# Nanobody variants against a bacterial ribonuclease P protein

This site asks a binder to cover exposed aromatic and aliphatic side chains while accommodating nearby lysines, arginines and polar backbone groups. Burying the nonpolar surface can pay, provided that charges and hydrogen-bonding groups are not buried without partners. The target is the protein component of bacterial ribonuclease P, and the binder is a 113-residue nanobody.

Target sequence: MNLSKKHNLKTINRKDEIKKILESGKRIYTKYGPIFLYSSNEDKIKKTAILIKKSIGSAVKRNYIKRIFRNLIVNFIINSKSYNRVIFIYNHKNKTGFKELYEELKILNNF

Starting nanobody: DVQLQASGGGSVQAGGSLRLSCVASQNTDRIFAMGWYRQVPGSQRERVALIVADSTKYAGSVEGRFTISRDNAKNSIYLQMNNLKPEDSAVYYCRAYSRGDYWGQGTQVTVSS

Predicted starting complex, target first:
Amino acid sequence: MNLSKKHNLKTINRKDEIKKILESGKRIYTKYGPIFLYSSNEDKIKKTAILIKKSIGSAVKRNYIKRIFRNLIVNFIINSKSYNRVIFIYNHKNKTGFKELYEELKILNNF
Amino acid sequence: DVQLQASGGGSVQAGGSLRLSCVASQNTDRIFAMGWYRQVPGSQRERVALIVADSTKYAGSVEGRFTISRDNAKNSIYLQMNNLKPEDSAVYYCRAYSRGDYWGQGTQVTVSS
Repeated sequence: MNLSKKHNLKTINRKDEIKKILESGKRIYTKYGPIFLYSSNEDKIKKTAILIKKSIGSAVKRNYIKRIFRNLIVNFIINSKSYNRVIFIYNHKNKTGFKELYEELKILNNF
Repeated sequence: DVQLQASGGGSVQAGGSLRLSCVASQNTDRIFAMGWYRQVPGSQRERVALIVADSTKYAGSVEGRFTISRDNAKNSIYLQMNNLKPEDSAVYYCRAYSRGDYWGQGTQVTVSS
């Protein structure tokens, strides 16, 4: 099930909006990188983005990370009363495979 | 990175109230998740109440009786525990997830029937 489509969620894809959120948003921290929270008055749509540098790994690995963490941040923003924009920057240097990353994600999902 | 100090435990009769406090060494509004867990001897720690960013969640056994809150000016979270029952007796721990996974020392809550 794609929660972002079920809840009419969009991706943050404008560079100027990304820059504004990274500069002015509220920063909170996870083991895997910061999350930026922002309240935009441009529209009523909740929007998310996951930013991963190419240096983190292969396209397959980056897409897996995006899929895993998209579910986390979408579930968060759906329930947020204060924010309609969320950017997660994944910057955790991790040489472990998909199995180990999945186990670390279980901690976040079951916190 | 995050040091946590829990306090406010004690002994109380069933039906009574206690307020637990947890002071963090860094600004709590920058921590992804914080919460309270409890443990009786011989058992695993169980989740009681959580704040994840701006949302809260409760275990079913405490919903309606316990309230978690955050005061970022004091770098603290609280657990207001009302209508306490003997089965609420446990050591209560605060937990923070930020750049790491951190636990406080714990504070004893004892509820007499």

All structures and changes in binding described here are computed, not measured. Residues are numbered sequentially along each chain, without an antibody numbering scheme. Each variant is made from, and compared with, the incumbent, the best design up to that point.

## R95N/R99S

In CDR3 of the starting binder, R95 packs against target F111 and R99 against target Y29. The pair R95N/R99S makes for a much worse binder in the prediction. No reliable bound arrangement emerges. Arginine's long chain and flat tip can lie against an aromatic ring, and the shorter replacements may lack that reach, although either could be responsible.

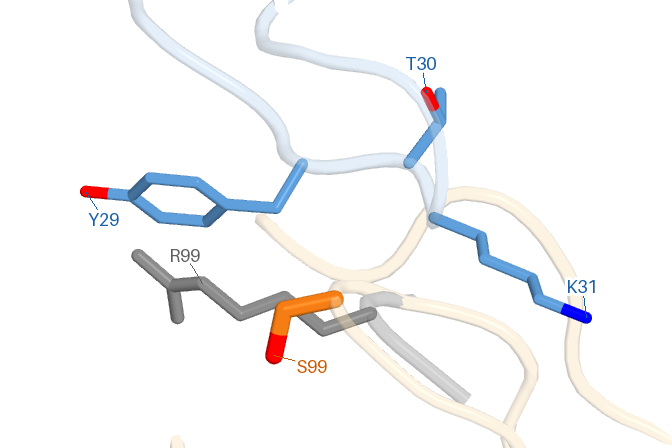
R99S is shown near target Y29, T30 and K31, with the old side chain gray, the new one orange and target residues blue. Each close-up shows one of several predicted models, with close polar atoms joined by dashes; the text counts only contacts that most of the models share.

## T28V/V52I

Binder T28, in CDR1, has no consistent target contact, and V52, in CDR2, only grazes target F76. The predicted interface with T28V/V52I is likely about as good as the incumbent's, and the starting design is retained. V28 still has no consistent partner and I52 still grazes F76, so these conservative changes appear to bury little new surface.

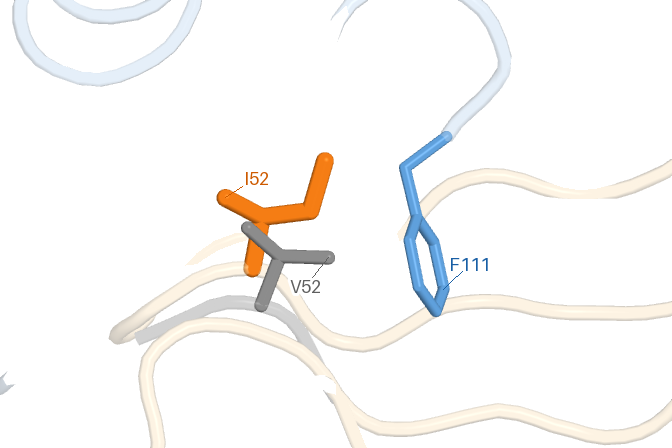
V52I is shown with target F111.

## R95K/S98R/R99A

Binder R95 and R99 rest on target F111 and Y29, while S98 forms a backbone-to-backbone hydrogen bond with target K31. R95K/S98R/R99A is expected to weaken binding greatly. The model finds no dependable pose. Keeping a positive charge at 95 is not enough in this combination, and R98 may be poorly suited to a place beside a target lysine.

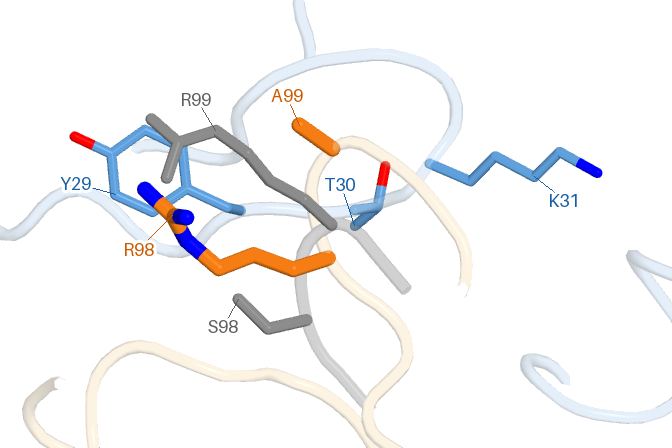
S98R and R99A are shown with target Y29, T30 and K31.

## A53P/Y97L/S98A

Binder A53 contacts target F76, Y97 lies across target T30, K31, L108 and F111, and S98 bonds to the backbone of K31. For A53P/Y97L/S98A, the predicted binding verdict is unfavorable.

A98 keeps the backbone bond, but P53 now meets target I28, L97 packs only against target I107, and binder D54 loses its packing with target Y83. The lost reach of the tyrosine is a plausible cause, as is a CDR2 loop reshaped by proline.

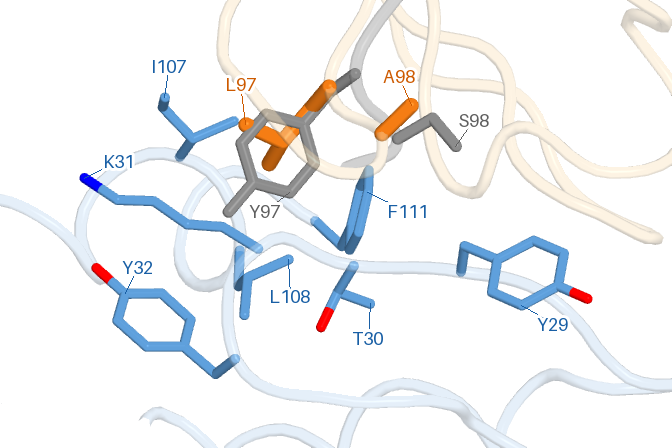
Y97L and S98A are shown with target Y29 to Y32, I107, L108 and F111.

## R30T/F32L/S98T

Binder R30 packs against target Y29 and bonds to the backbones of target Y29 and R27, which brings it close to R27's positive charge. Binder F32 contacts target T30 and I35 and forms a backbone bond with Y29, while S98 forms one with target K31. R30T/F32L/S98T makes for a better predicted binder and becomes the incumbent.

Binder T30 keeps both interactions with Y29 without the like-charge pairing. L32 packs against target I28 and F76, and T98 only brushes the target. Binder V52 now packs against F76, and Y97 gains hydrogen bonds to target E104 and the K31 backbone. Reduced repulsion and better nonpolar fit may both contribute, but no single change can be credited.

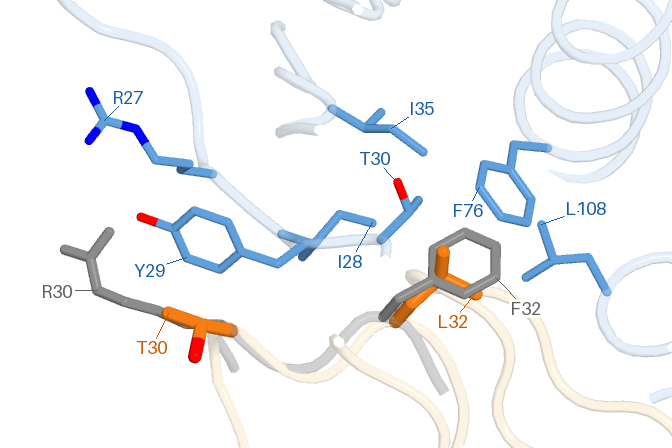
F32L and R30T are shown with target R27 to T30, I35, F76 and L108.

## L32R/L50E

Binder L32 sits against target I28 and F76, and L50 against target F111. With L32R/L50E, the interface is predicted to be far worse than the incumbent's. No trustworthy complex is obtained. Both changes put charge against nonpolar surface, where shedding water is probably costly, but their effects cannot be separated.

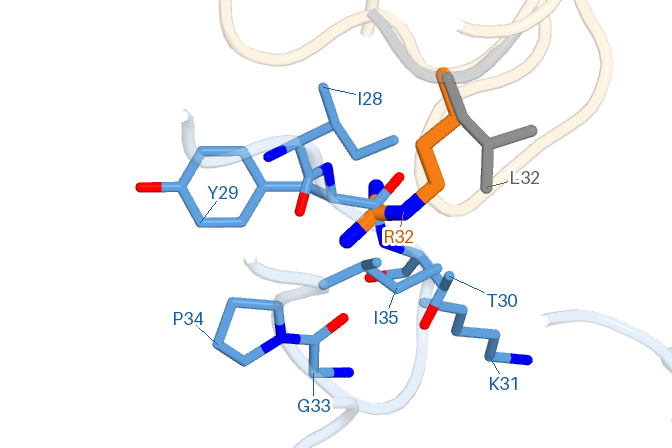
L32R, laid onto the earlier design's pose, is shown with target I28 to K31 and G33 to I35.

## A96M/Y97D

Binder A96 just reaches target F111. Y97 packs against target T30, E104, I107, L108 and F111, and hydrogen-bonds to E104 and the K31 backbone. A96M/Y97D is expected to weaken binding sharply, and its placement on the target is uncertain. Aspartate lacks the ring's broad surface and could repel E104, while the larger methionine may crowd the loop.

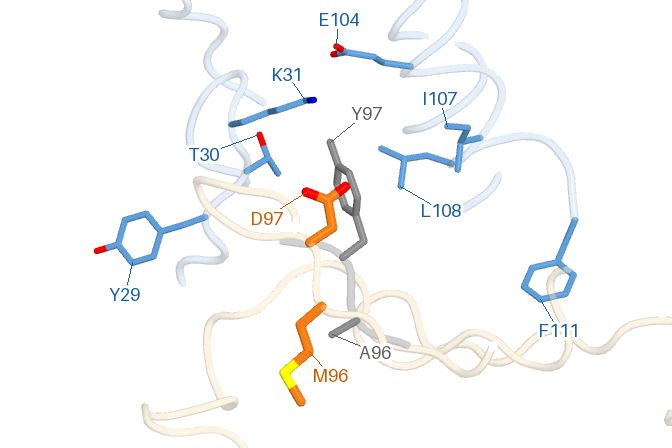
Y97D and A96M are shown with target Y29 to K31, E104, I107, L108 and F111.

## I31V/A53V

Binder I31 lightly touches target I28, and A53 now makes only glancing contact with target I28, L37 and F76. The computed verdict on I31V/A53V is favorable, and this variant takes over as incumbent.

V31 remains marginal, whereas V53 packs against L37 and F76. Binder R47 gains a hydrogen bond to the backbone of target F111, and S55 loses one to the backbone of target N79. Valine's extra methyl groups at 53 plausibly fill space that alanine leaves open, though that change is not tested alone.

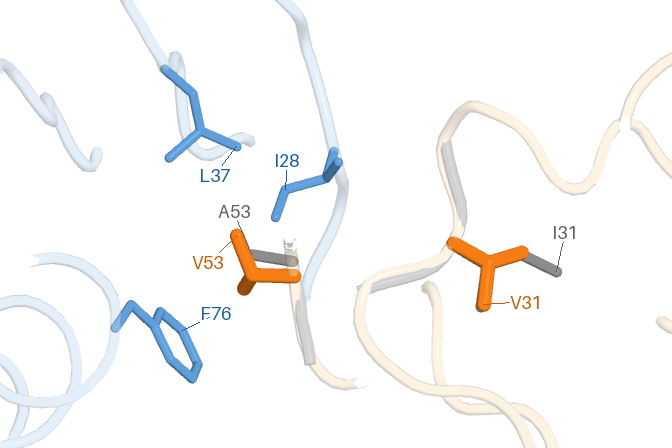
A53V and I31V are shown with target I28, L37 and F76.

## V31I/Y97L

Binder V31 skims target I28, while Y97 spans the surface from target T30 to F111 and bonds to K31 and E104. V31I/Y97L makes for a worse binder in the model.

I31 is as peripheral as valine. L97 retains packing against target L108 and F111 but loses the other contacts and both hydrogen bonds. New interactions from binder V53 to target Y83 and from T98 to the K31 backbone apparently do not compensate, and binder R70 lies near the like charge of target K26. Nonpolar character alone seems insufficient at 97.

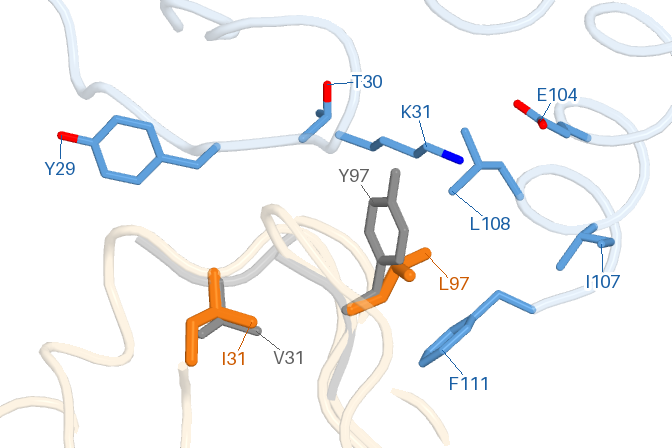
Y97L and V31I are shown with target Y29 to K31, E104, I107, L108 and F111.

## T30L/L32I/K57E

Binder T30 packs against target R27 and Y29 and bonds to the Y29 backbone. L32 contacts target I28 and F76, and K57 grazes target F111. The predicted interface with T30L/L32I/K57E is much poorer than the incumbent's.

L30 loses the backbone bond and barely reaches the target strand. I32 keeps its partners and adds target Y29 and T30, while E57 bonds to the backbone of target M1. Further contacts appear in CDR2, so the contacts do not readily explain so large a decline, although looser pairing with the strand may contribute.

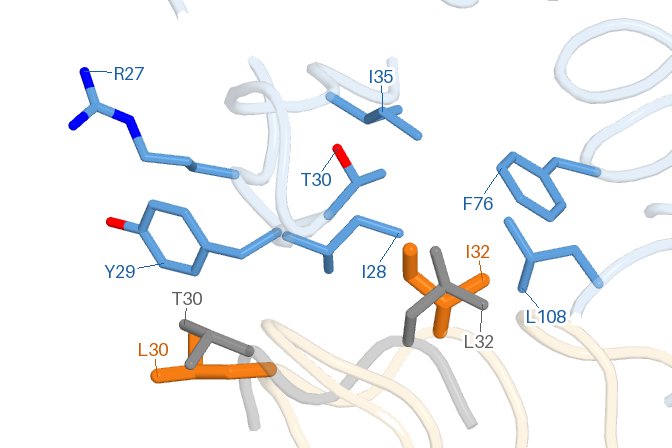
L32I and T30L are shown with target R27 to T30, I35, F76 and L108.

## V31I/S55Q

Binder V31 has slight contact with target I28, and S55 has no stable partner. V31I/S55Q is expected to leave binding essentially as it is, and is not adopted. I31 still skims I28, and Q55 only brushes target N79 and S80. The apparent tolerance of I31 points to Y97L as the likelier cause of the decline with V31I/Y97L.

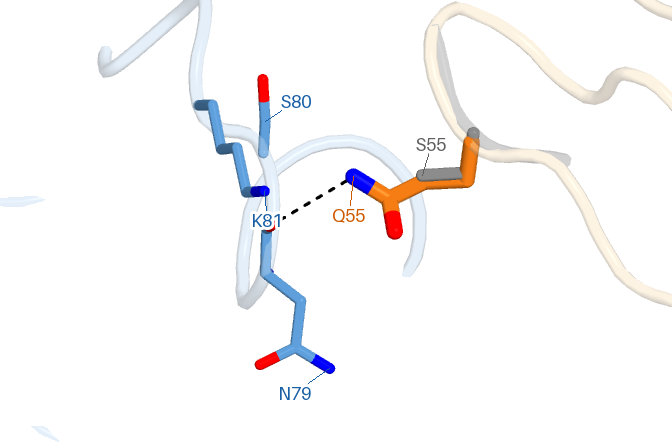
S55Q is shown with target N79, S80 and K81.

## V52F/D54L

Binder V52 rests on target F76. D54 hydrogen-bonds to target S80 and S82, including the S82 backbone, and packs against S80 and Y83. For V52F/D54L, the predicted verdict is strongly unfavorable, with no well-defined binding mode. Leucine's side chain cannot accept the hydrogen bonds this polar loop offers, and phenylalanine may be too bulky beside F76.

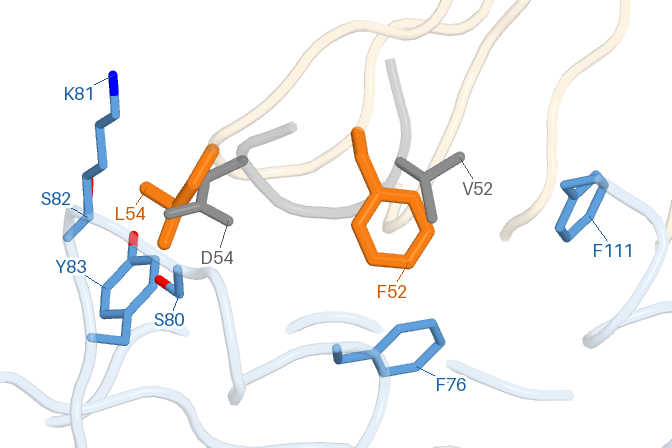
D54L and V52F, laid onto the earlier design's pose, are shown with target F76, S80 to Y83 and F111.

## L50F/V52F/Y97N

Binder L50 contacts target F111, V52 contacts target F76, and Y97 holds its broad patch and two hydrogen bonds. L50F/V52F/Y97N makes for a weaker predicted binder.

Both phenylalanines keep their predecessors' partners, but N97 only grazes target L108. Binder L32 loses F76 and V53 loses target L37, while D54 gains F76 and T98 bonds to the target K31 backbone. Losing the tyrosine probably matters, and the new rings may displace their neighbors. Since F52 is accommodated here, it need not by itself explain the missing pose with V52F/D54L.

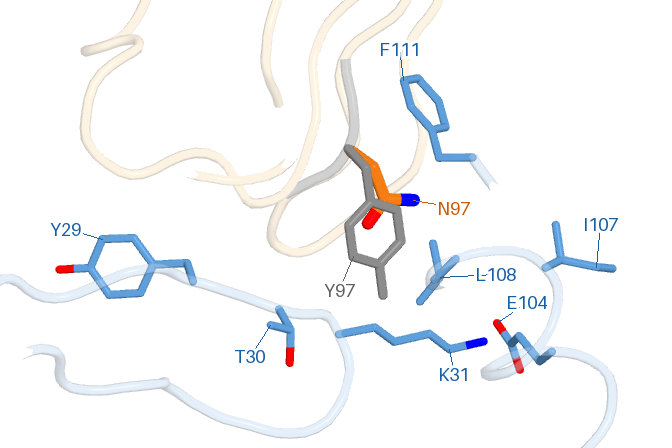
Y97N is shown with target Y29 to K31, E104, I107, L108 and F111.

## V31I/A33L/S55Q

Binder V31 grazes target I28, A33 packs against target F111, and S55 has no regular contact. The modelled interface with V31I/A33L/S55Q is likely on a par with the incumbent's, which stays.

L33 still meets F111, I31 has no steady partner, and Q55 brushes target F76, N79 and S80. Binder T98 gains a backbone bond to target K31, but V52 loses F76 and D54 loses some of its hold on target S80 and S82. Comparison with V31I/S55Q suggests that leucine at 33 is tolerated without net benefit.

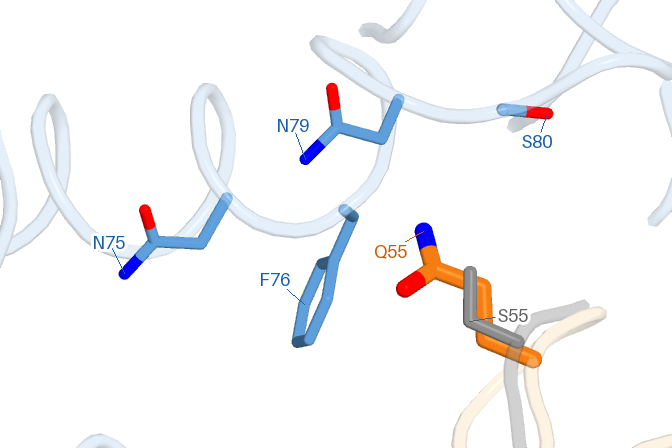
S55Q is shown with target N75, F76, N79 and S80.

## T30F/R99D

Binder T30 lies against target R27 and Y29, bonding to the Y29 backbone, and R99 also packs against Y29. T30F/R99D is expected to weaken binding.

F30 keeps both interactions with Y29 but no longer packs against R27. D99 leaves Y29 and only skims target T30 and K31. Binder Y97 loses packing with target E104, while S55 regains its bond to the target N79 backbone. Reduced cover of the strand may explain the decline, and the nearby lysine does not appear to reward an acid at 99.

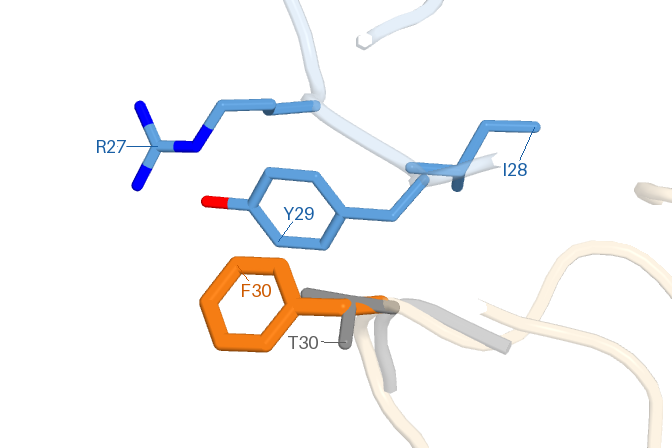
T30F is shown with target R27, I28 and Y29.

## L50R/R99P

Binder L50 packs against target F111, and R99 against target Y29. The computed verdict on L50R/R99P is neutral, so the incumbent stands.

R50 preserves the packing and adds a hydrogen bond to the F111 backbone, while P99 contacts target Y29, T30 and K31. Binder L32 gains target L108 and V52 gains F111, but Y97 loses F111. Arginine's long chain seems able to stand in for leucine at 50, and contact with Y29 may matter more than charge at 99, although the two changes could offset each other.

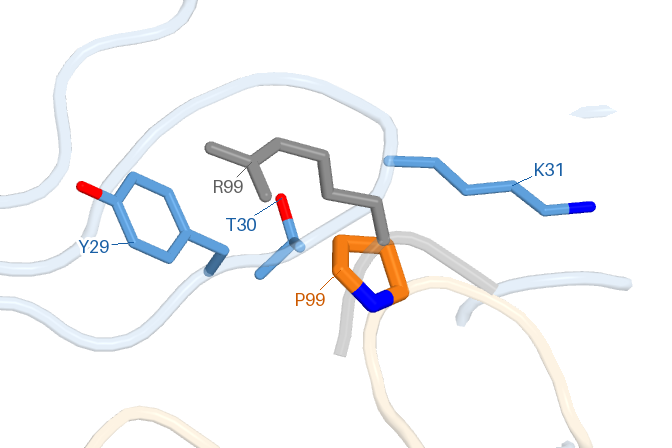
R99P is shown with target Y29, T30 and K31.

## The resulting design

The best design overall carries R30T/I31V/F32L/A53V/S98T. It is predicted to bind far better than the starting nanobody, and its interface is modelled with confidence.

Final nanobody: DVQLQASGGGSVQAGGSLRLSCVASQNTDTVLAMGWYRQVPGSQRERVALIVVDSTKYAGSVEGRFTISRDNAKNSIYLQMNNLKPEDSAVYYCRAYTRGDYWGQGTQVTVSS

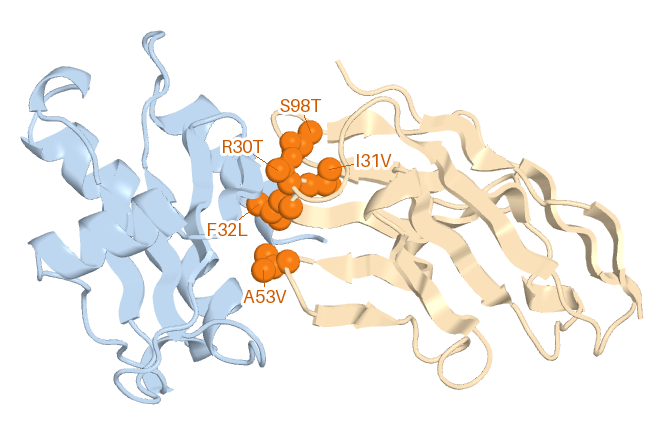
The whole final complex is shown with the target pale blue, the binder pale orange and the side chains that differ from the start as orange spheres.

## What the predictions favor

The predictions favor medium-sized aliphatic side chains on the target's I28, L37 and F76 patch, supplied by binder L32, V52 and V53. Along the target strand they favor a small, neutral residue at binder position 30 that keeps the backbone bond to Y29, with binder D29 forming a salt bridge to target K26. At the target's S80 and S82 loop they favor a hydrogen-bond acceptor, binder D54.

Tyrosine is preferred at binder position 97, where it joins the target strand to the surface around E104, I107, L108 and F111 through both packing and hydrogen bonds. Every variant replacing it is predicted to bind worse. Binder A33, R47, L50 and R95 also surround target F111, and R99 covers target Y29. Positions 28, 31 and 55 appear tolerant of the modest changes tried.

The predictions discourage shrinking Y97, replacing R95 or D54, placing a charge at 32 or an acid at 50, enlarging position 30 and giving up the contact between position 99 and target Y29. Because every variant combines changes, these preferences remain inferences about individual positions.